A methionine sits on a loop at the heart of this binding site, just ahead of a cysteine and the start of a helix. It belongs to an HMA (heavy-metal-associated) domain-containing protein from Verrucomicrobiota, and the binder facing it is an antibody Fv, a pair of heavy-chain and light-chain variable domains. Nothing here is measured in the lab: the structures and the effects on binding are all computational predictions.

The target sequence: MKHLLTLLLSLIAITSCVAGDPVQFIYHGEVAGIMCIHCTHKVESALSKMEGVRTVKVTRNESGGLPRLEIIAARATLTREDAVKALGEDAKMYDLRSLKLVKAK

The starting antibody: VH: EVTLKESGPALVKPTQTLTLTCTFSGFSLATDPPIVGWIRQPPGKALEWLANIDDDDDIAYNPSLKNRLTISKDTSKNQVVLTMTNMDPVDTATYYCARPGPMGEVVWGQGTMVTVSS VL: DIQMTQSPSSLSASVGDRVTITCLASEDIEIFLAWYQQKPGKAPKLLIYAVDNLQSGVPSRFSGSGSGTDYTLTISSLQPEDFATYYCQQAYTDARTFGGGTKVEIK

Predicted complex (target, then binder):
Amino acid sequence: MKHLLTLLLSLIAITSCVAGDPVQFIYHGEVAGIMCIHCTHKVESALSKMEGVRTVKVTRNESGGLPRLEIIAARATLTREDAVKALGEDAKMYDLRSLKLVKAK
Amino acid sequence: EVTLKESGPALVKPTQTLTLTCTFSGFSLATDPPIVGWIRQPPGKALEWLANIDDDDDIAYNPSLKNRLTISKDTSKNQVVLTMTNMDPVDTATYYCARPGPMGEVVWGQGTMVTVSS
Amino acid sequence: DIQMTQSPSSLSASVGDRVTITCLASEDIEIFLAWYQQKPGKAPKLLIYAVDNLQSGVPSRFSGSGSGTDYTLTISSLQPEDFATYYCQQAYTDARTFGGGTKVEIK
Repeated sequence: MKHLLTLLLSLIAITSCVAGDPVQFIYHGEVAGIMCIHCTHKVESALSKMEGVRTVKVTRNESGGLPRLEIIAARATLTREDAVKALGEDAKMYDLRSLKLVKAK
Repeated sequence: EVTLKESGPALVKPTQTLTLTCTFSGFSLATDPPIVGWIRQPPGKALEWLANIDDDDDIAYNPSLKNRLTISKDTSKNQVVLTMTNMDPVDTATYYCARPGPMGEVVWGQGTMVTVSS
Repeated sequence: DIQMTQSPSSLSASVGDRVTITCLASEDIEIFLAWYQQKPGKAPKLLIYAVDNLQSGVPSRFSGSGSGTDYTLTISSLQPEDFATYYCQQAYTDARTFGGGTKVEIK
């Protein structure tokens, strides 16, 4: 009983420590066609399914123009083409104009 | 290429139920369901949103009208249907259906005029 | 639901004037604000979505601005074809509510 509980707690602690130390890569992009919050949720959901992606956010571009896409991922190898493929049929509605790696942190 | 057309009765008597259909051409509701909204406009007055049904069949109604409205999809007929109960002369309006299109486009039907009178 | 208060309800302006129409939301609607133009007997036409994104084919004299609850449509140099009623619409919620409209008359 005690050893099984100790093992479970150790596994939780190990995964928490690893997950809490973010080697992460920040990507910025621009998306045309975002008209409503439902549109935002569709894009965020589709892109969140890509391997190694941690967060996806569509936000206002403070300088005006197309909404900003921010992707935080565990890898530096994401391309615009990967993201368009992940959008699937939604790529007909939402045009991902750009995606660039802007920071490793 | 994608078009919408509203259809229904031009004249309805007070207390009757109005049924409007929005028929789609250029795509299939069964394979690529859109967000669809209904909007009305009384003569010389502002646009009033009535109801939305999204691609996951989540529904929203105008709160002031919600007890009178029902929106549904009929994928076999490629239609979105709006019903409105207990019609009154103040409900006289042009009724539109609309959906988002590619790249921020919004596609509207031509509208259908519904007159409510005895 | 979110109320959209649009002002003025009407205005008259001369060709070449700068026209400003204001829309006030009852809650923060983030980027989900659209502007429509409607001419008599026609369905509304989308001009601007997501605050400041001009729809294809819309003249560059139209612009949008604002954030939070306060939004503005500007026509930098009014043209005779801009005689119309203008509506703002929020799409932050599924309710998609409209403002009361602004009728623009060319004088």

Residues are numbered sequentially along each chain, rather than by an antibody scheme, which makes that methionine the target's Met35. In the starting design, it touches heavy-chain Val106 and light-chain Phe32 and Tyr49. The light chain also covers the target's Cys36 and Ile37 and reaches the loop from Arg60 to Pro67. The heavy chain meets His38 and Lys42 on the target's helix, along with a patch around Met93. Each candidate is built on the working design, the best so far, and compared with it.

The first candidate, light-chain A91Y, is predicted to bind far worse. Ala91, in CDR-L3, rests against the target's Cys36 and shares a backbone-to-backbone hydrogen bond with Ile37. With tyrosine there, the antibody cannot be placed on the target with confidence. Backbones this close together probably leave room for a methyl group but not a ring, and alanine stays.

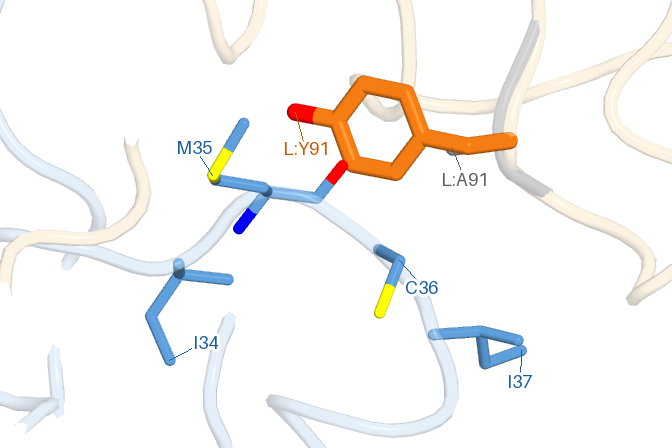
Light-chain A91Y is laid onto the earlier design's pose near target Cys36 and Ile37, with the old side chain gray, the new one orange and target residues blue. Only one of the repeated predictions is pictured each time, with dashes for its possible hydrogen bonds; a bond that most other predictions lack is treated as absent in the text.

Light-chain F32Y, in CDR-L1, is expected to enhance affinity. Phenylalanine lies against the target's Met35, Cys36 and Ile37, whereas tyrosine covers Cys36, Ile37 and Thr40 and forms a hydrogen bond with that threonine. The likely advantage is a ring that keeps its nonpolar contact while offering a hydroxyl to a polar neighbor. Elsewhere, heavy-chain Asp32 gains a salt bridge to target Lys92, heavy-chain Asp55 loses its hydrogen bond to target His38, and light-chain Arg96 leaves target Cys36. F32Y joins the working design.

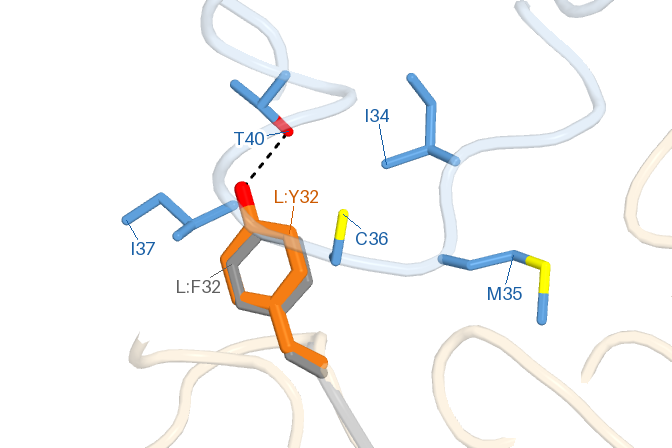
Light-chain F32Y is shown with target Met35, Cys36, Ile37 and Thr40.

With light-chain Y32L at the same position, predicted affinity falls sharply. No reliable binding arrangement emerges, so there are no new contacts to compare. Leucine is shorter than tyrosine and has neither a flat ring nor a hydroxyl, so it presumably cannot reproduce the fit across the target's Cys36, Ile37 and Thr40. Tyrosine remains.

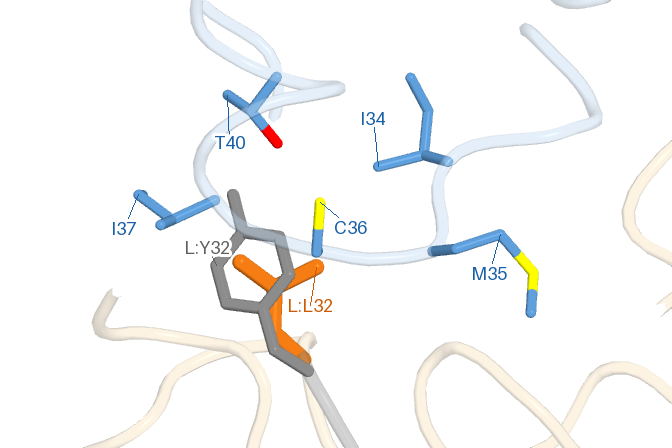
Light-chain Y32L appears beside target residues Ile34 to Ile37 and Thr40.

Heavy-chain P102L, in CDR-H3, is predicted to be harmful. Proline only grazes the target's Lys92 and Met93. Leucine makes fuller contact with Lys92, and heavy-chain Pro100 settles against Met93, but the backbone hydrogen bond between heavy-chain Met103 and target Met93 disappears. Proline's rigid ring may hold the loop in the shape that bond needs, and the working design keeps it.

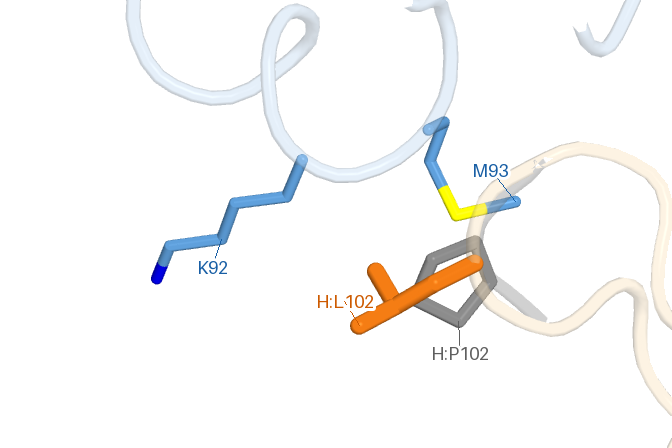
Heavy-chain P102L is drawn with target Lys92 and Met93.

The modelled interaction gets stronger with heavy-chain P34G, in CDR-H1. This proline has no consistent contact with the target, and glycine merely brushes Met93, so the interest lies in the neighbors. Heavy-chain Pro33 now rests on the target's Lys92 and Met93, and heavy-chain Asp54 trades contact with target His38 for a salt bridge to Lys42. A more flexible backbone plausibly lets the surrounding residues settle into place. The change is carried forward.

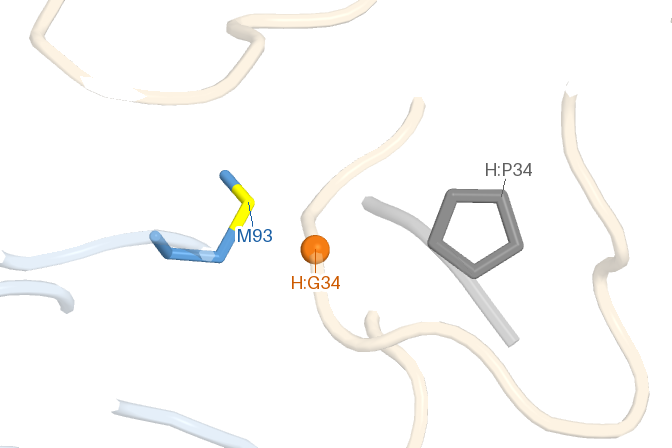
Heavy-chain P34G is shown near target Met93.

Heavy-chain M103V leaves predicted affinity about where it is. The CDR-H3 methionine touches the target's Asp95, while valine touches Ala32, and both make the backbone hydrogen bond to Met93. That suggests the backbone's position matters more here than the shape of the nonpolar side chain. The working design retains methionine.

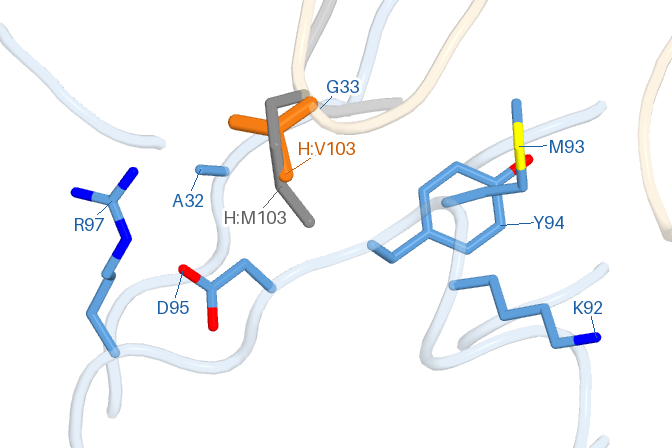
Heavy-chain M103V appears among target residues including Ala32, Met93, Tyr94 and Asp95.

A candidate combining heavy-chain P100E with light-chain N53L is predicted to bind better. In CDR-H3, Pro100 only skims the target's Met35 and Met93, whereas glutamate lies against Met35, perhaps using the nonpolar stem of its side chain. In CDR-L2, leucine gives up asparagine's hydrogen bonds to the backbone of target Gly65 and Leu66 but stays in contact with both, and Leu66 is a natural hydrophobic partner.

The effects spread. Heavy-chain Pro102 gains contact with target Lys92, and light-chain Asp52 with target Gly64. Heavy-chain Asp32 loses its salt bridge, and light-chain Leu46 and Arg96 lose touch with target Met35 and Cys36, respectively. Both changes enter the working design, though neither can be credited alone.

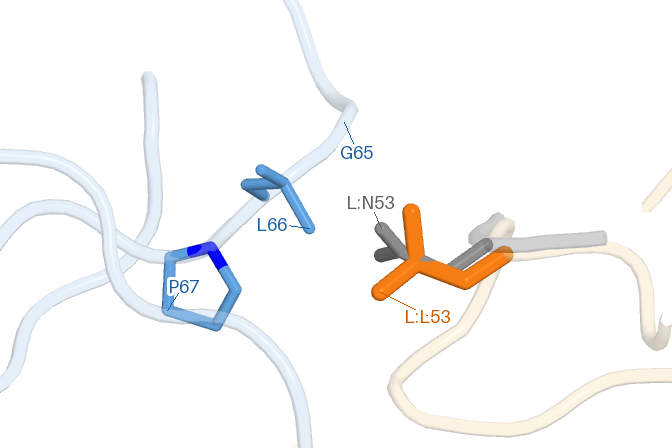
Light-chain N53L is drawn with target Gly65, Leu66 and Pro67.

Heavy-chain V106L is predicted to be harmless, with no real gain. Either side chain sits against the target's Met35 from CDR-H3, and light-chain Arg96 regains contact with target Cys36. There seems to be room for the extra carbon but little use for it, so valine stays.

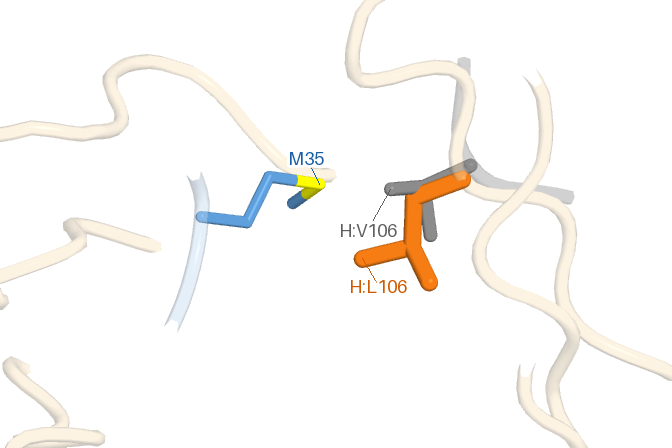
Heavy-chain V106L is shown beside target Met35.

Together, heavy-chain G104Y and light-chain L53H are expected to reduce affinity. Where the CDR-H3 glycine hardly meets the target, tyrosine covers Ala32, Gly33 and Met35 and hydrogen-bonds to the Gly33 backbone. Histidine replaces leucine's contacts at target Gly65 and Leu66 with a hydrogen bond to the Gly64 backbone. Meanwhile, heavy-chain Glu100 leaves target Met35, and heavy-chain Met103 loses both its bond to target Met93 and its contact with Tyr94. The new interactions apparently do not pay for those displaced. Either change could be responsible, and both are dropped.

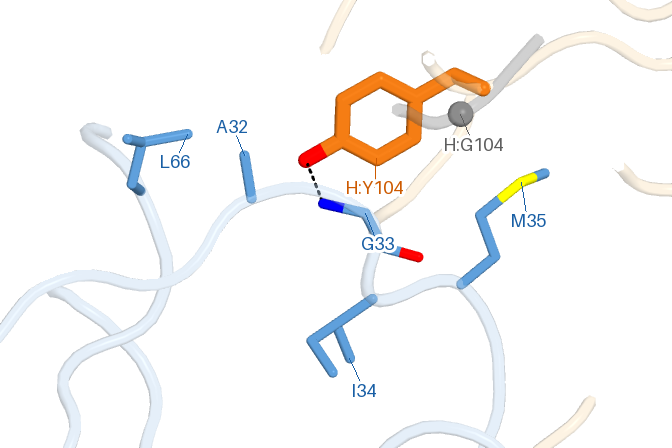
Heavy-chain G104Y appears with target residues Ala32 to Met35 and Leu66.

Predicted affinity falls with heavy-chain G101F, in CDR-H3. Glycine and phenylalanine alike make only glancing contact with the target's Met93, so the contacts do not explain the result. The loop may need a backbone shape that glycine adopts more easily. Glycine is kept.

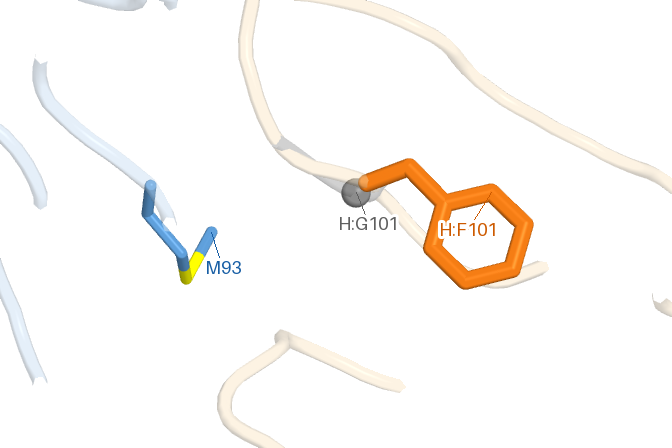
Heavy-chain G101F is drawn near target Met93.

Light-chain I31Q, in CDR-L1, makes the modelled interaction weaker. Isoleucine touches the target's Arg60 and Pro67, while glutamine keeps only Arg60. The backbone of light-chain Ala50 gains a hydrogen bond to that arginine, but light-chain Tyr32 no longer sits snugly against target Thr40. A branched, nonpolar side chain probably suits the space beside Pro67 better than an amide does, and isoleucine remains.

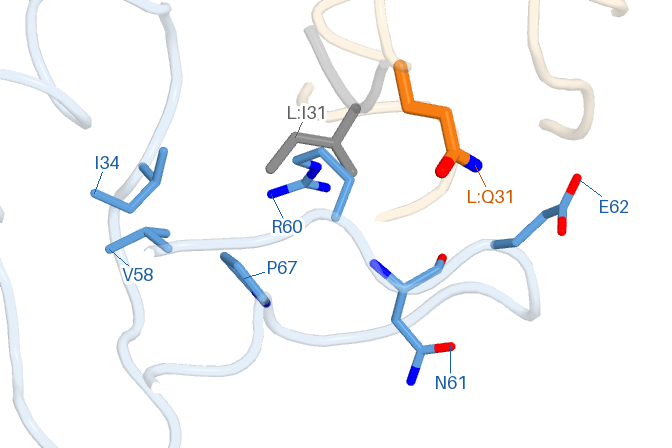
Light-chain I31Q is shown among target residues including Val58, Arg60 and Pro67.

Pairing heavy-chain P33G with heavy-chain D58F makes little difference to predicted binding. In CDR-H1, proline's contacts with the target's Lys92 and Met93 dwindle to a faint touch on Met93, and heavy-chain Pro102 also loses Lys92. In CDR-H2, phenylalanine lies against target His38, as aspartate does. The changes may each be neutral or may cancel out, and neither is adopted.

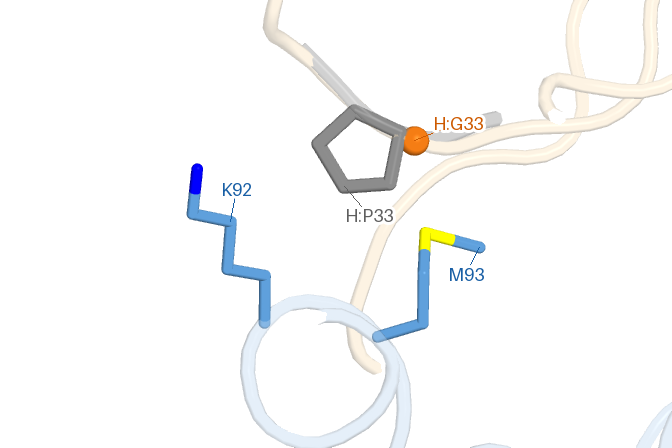
Heavy-chain P33G appears beside target Lys92 and Met93.

The light-chain Y32W candidate is predicted to bind worse. Tryptophan spreads across the target's Ile34, Met35, Cys36 and Ile37, but gives up tyrosine's contact and hydrogen bond with Thr40. Light-chain Asp52 also parts from target Gly64. A broader ring appears to be a poor trade for a well-placed hydroxyl, so tyrosine stays.

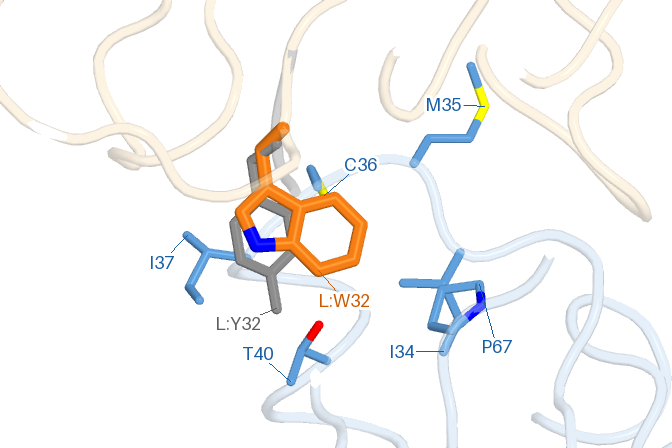
Light-chain Y32W is drawn with target residues Ile34 to Ile37, Thr40 and Pro67.

Light-chain Y92G is expected to leave affinity essentially unchanged. This CDR-L3 tyrosine scarcely reaches the target's Ile37, and the same goes for glycine. The ring seems to contribute little despite its size and its place next to light-chain Ala91. The working design is left as it is.

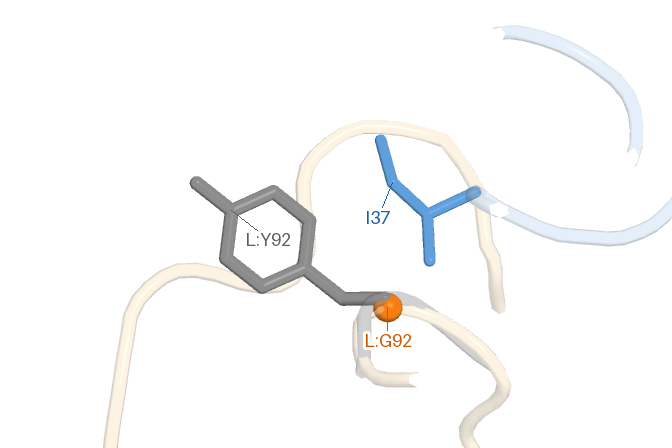
Light-chain Y92G is shown near target Ile37.

In the framework, light-chain Y49F is predicted to be neutral. Tyrosine rests on the target's Ile34 and Met35. Phenylalanine keeps both and adds Gly33, while light-chain Asp52 loses contact with target Gly64. In contrast to light-chain position 32, the ring alone appears sufficient here. With nothing gained, tyrosine is retained.

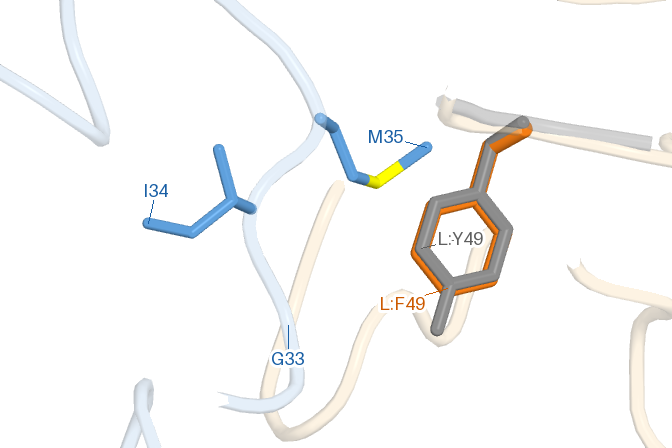
Light-chain Y49F appears with target Gly33, Ile34 and Met35.

The modelled interaction holds steady when heavy-chain G34D is combined with light-chain Y92N. Before and after, the heavy-chain position only brushes the target's Met93, and the light-chain position its Ile37. Both seem peripheral enough to accept polar side chains. The result also hints that the predicted benefit of P34G comes more from removing proline than from adding glycine. Neither change is carried forward.

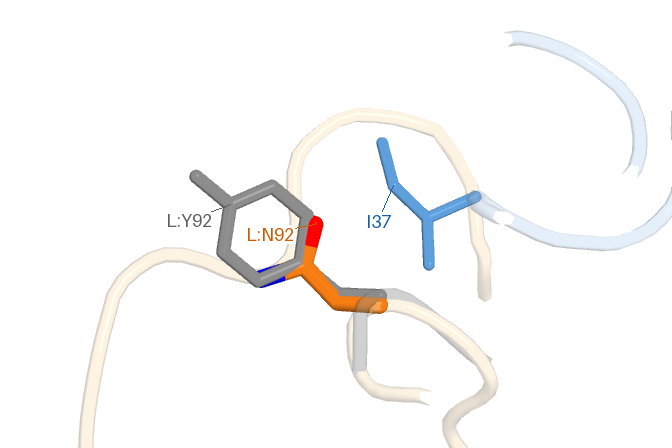
Light-chain Y92N is drawn beside target Ile37.

Heavy-chain G104E with light-chain Y32T is predicted to be harmful. Glutamate turns glycine's slight contacts with the target's Gly33 and Met35 into fuller ones and hydrogen-bonds to the Gly33 backbone. Threonine touches target Met35 and Cys36 but gives up Ile37 and Thr40. Nearby, light-chain Glu30 picks up target Arg60, and light-chain Ile31 picks up Val58 and Thr59.

In the heavy chain, Glu100 loses target Met35, Pro102 loses target Lys92, and Met103 loses its backbone bond to target Met93. This echoes the G104Y candidate and suggests that a large side chain at position 104 displaces CDR-H3, although its effect cannot be separated from the loss of light-chain Tyr32. Both changes are set aside.

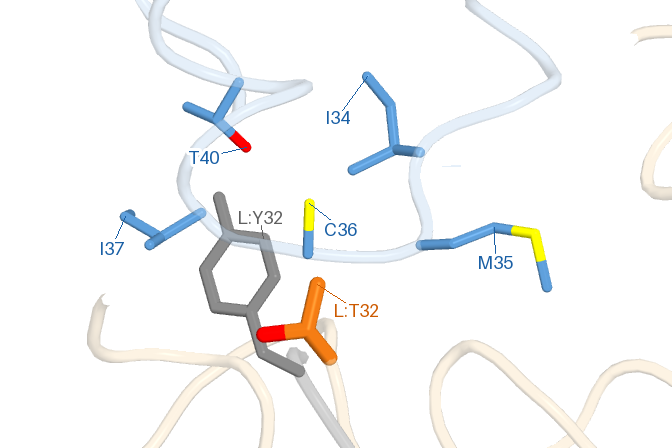
Light-chain Y32T is shown with target Met35, Cys36, Ile37 and Thr40.

The best design overall carries heavy-chain P34G and P100E and light-chain F32Y and N53L. It is predicted to bind far better than the starting antibody, and its interface is modelled with confidence.

Its sequence: VH: EVTLKESGPALVKPTQTLTLTCTFSGFSLATDPGIVGWIRQPPGKALEWLANIDDDDDIAYNPSLKNRLTISKDTSKNQVVLTMTNMDPVDTATYYCAREGPMGEVVWGQGTMVTVSS VL: DIQMTQSPSSLSASVGDRVTITCLASEDIEIYLAWYQQKPGKAPKLLIYAVDLLQSGVPSRFSGSGSGTDYTLTISSLQPEDFATYYCQQAYTDARTFGGGTKVEIK

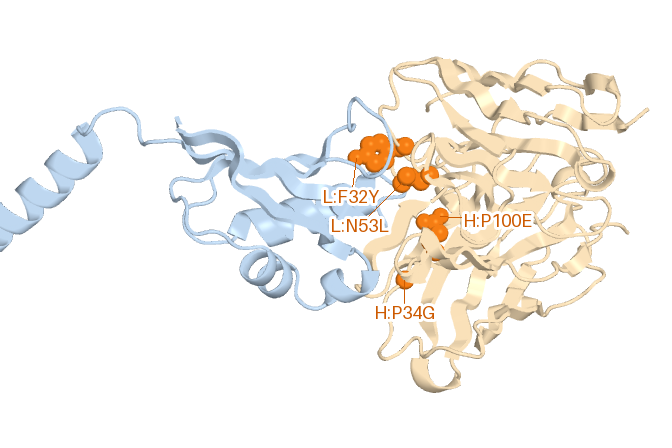
The whole final complex is shown with the target pale blue, the antibody pale orange and the side chains that differ from the start as orange spheres.

For this target, the predictions favor a close fit around Met35, Cys36 and Ile37. Light-chain position 32 does best with tyrosine, whose ring covers the start of the helix while its hydroxyl reaches target Thr40. Light-chain position 91 favors a small residue, alanine, with its backbone bonded to target Ile37. Around target Met35, the preferred setting is an aromatic ring at light-chain 49, valine or leucine at heavy-chain 106, and glutamate at heavy-chain 100. The target's Arg60-to-Pro67 loop suits nonpolar partners, light-chain Ile31 and Leu53, though the gain from Leu53 and heavy-chain Glu100 is seen only as a pair.

On the heavy-chain side, Asp54 and Asp56 offer negative charge to the target's Lys42, and Ile35 rests on its His38, although no candidate changes these positions. The clearer preference is for a CDR-H3 that keeps Gly101, Pro102 and probably Gly104, with methionine or valine at 103 bonding through its backbone to target Met93. Every candidate seen to lose that bond is predicted to bind worse, even when it adds contacts elsewhere. There is more freedom at light-chain 92 and, proline aside, at heavy-chain 34. What the predictions argue against is bulk at light-chain 91, replacing light-chain Tyr32, a polar amide at light-chain 31, and larger side chains in place of the glycines and proline that shape CDR-H3.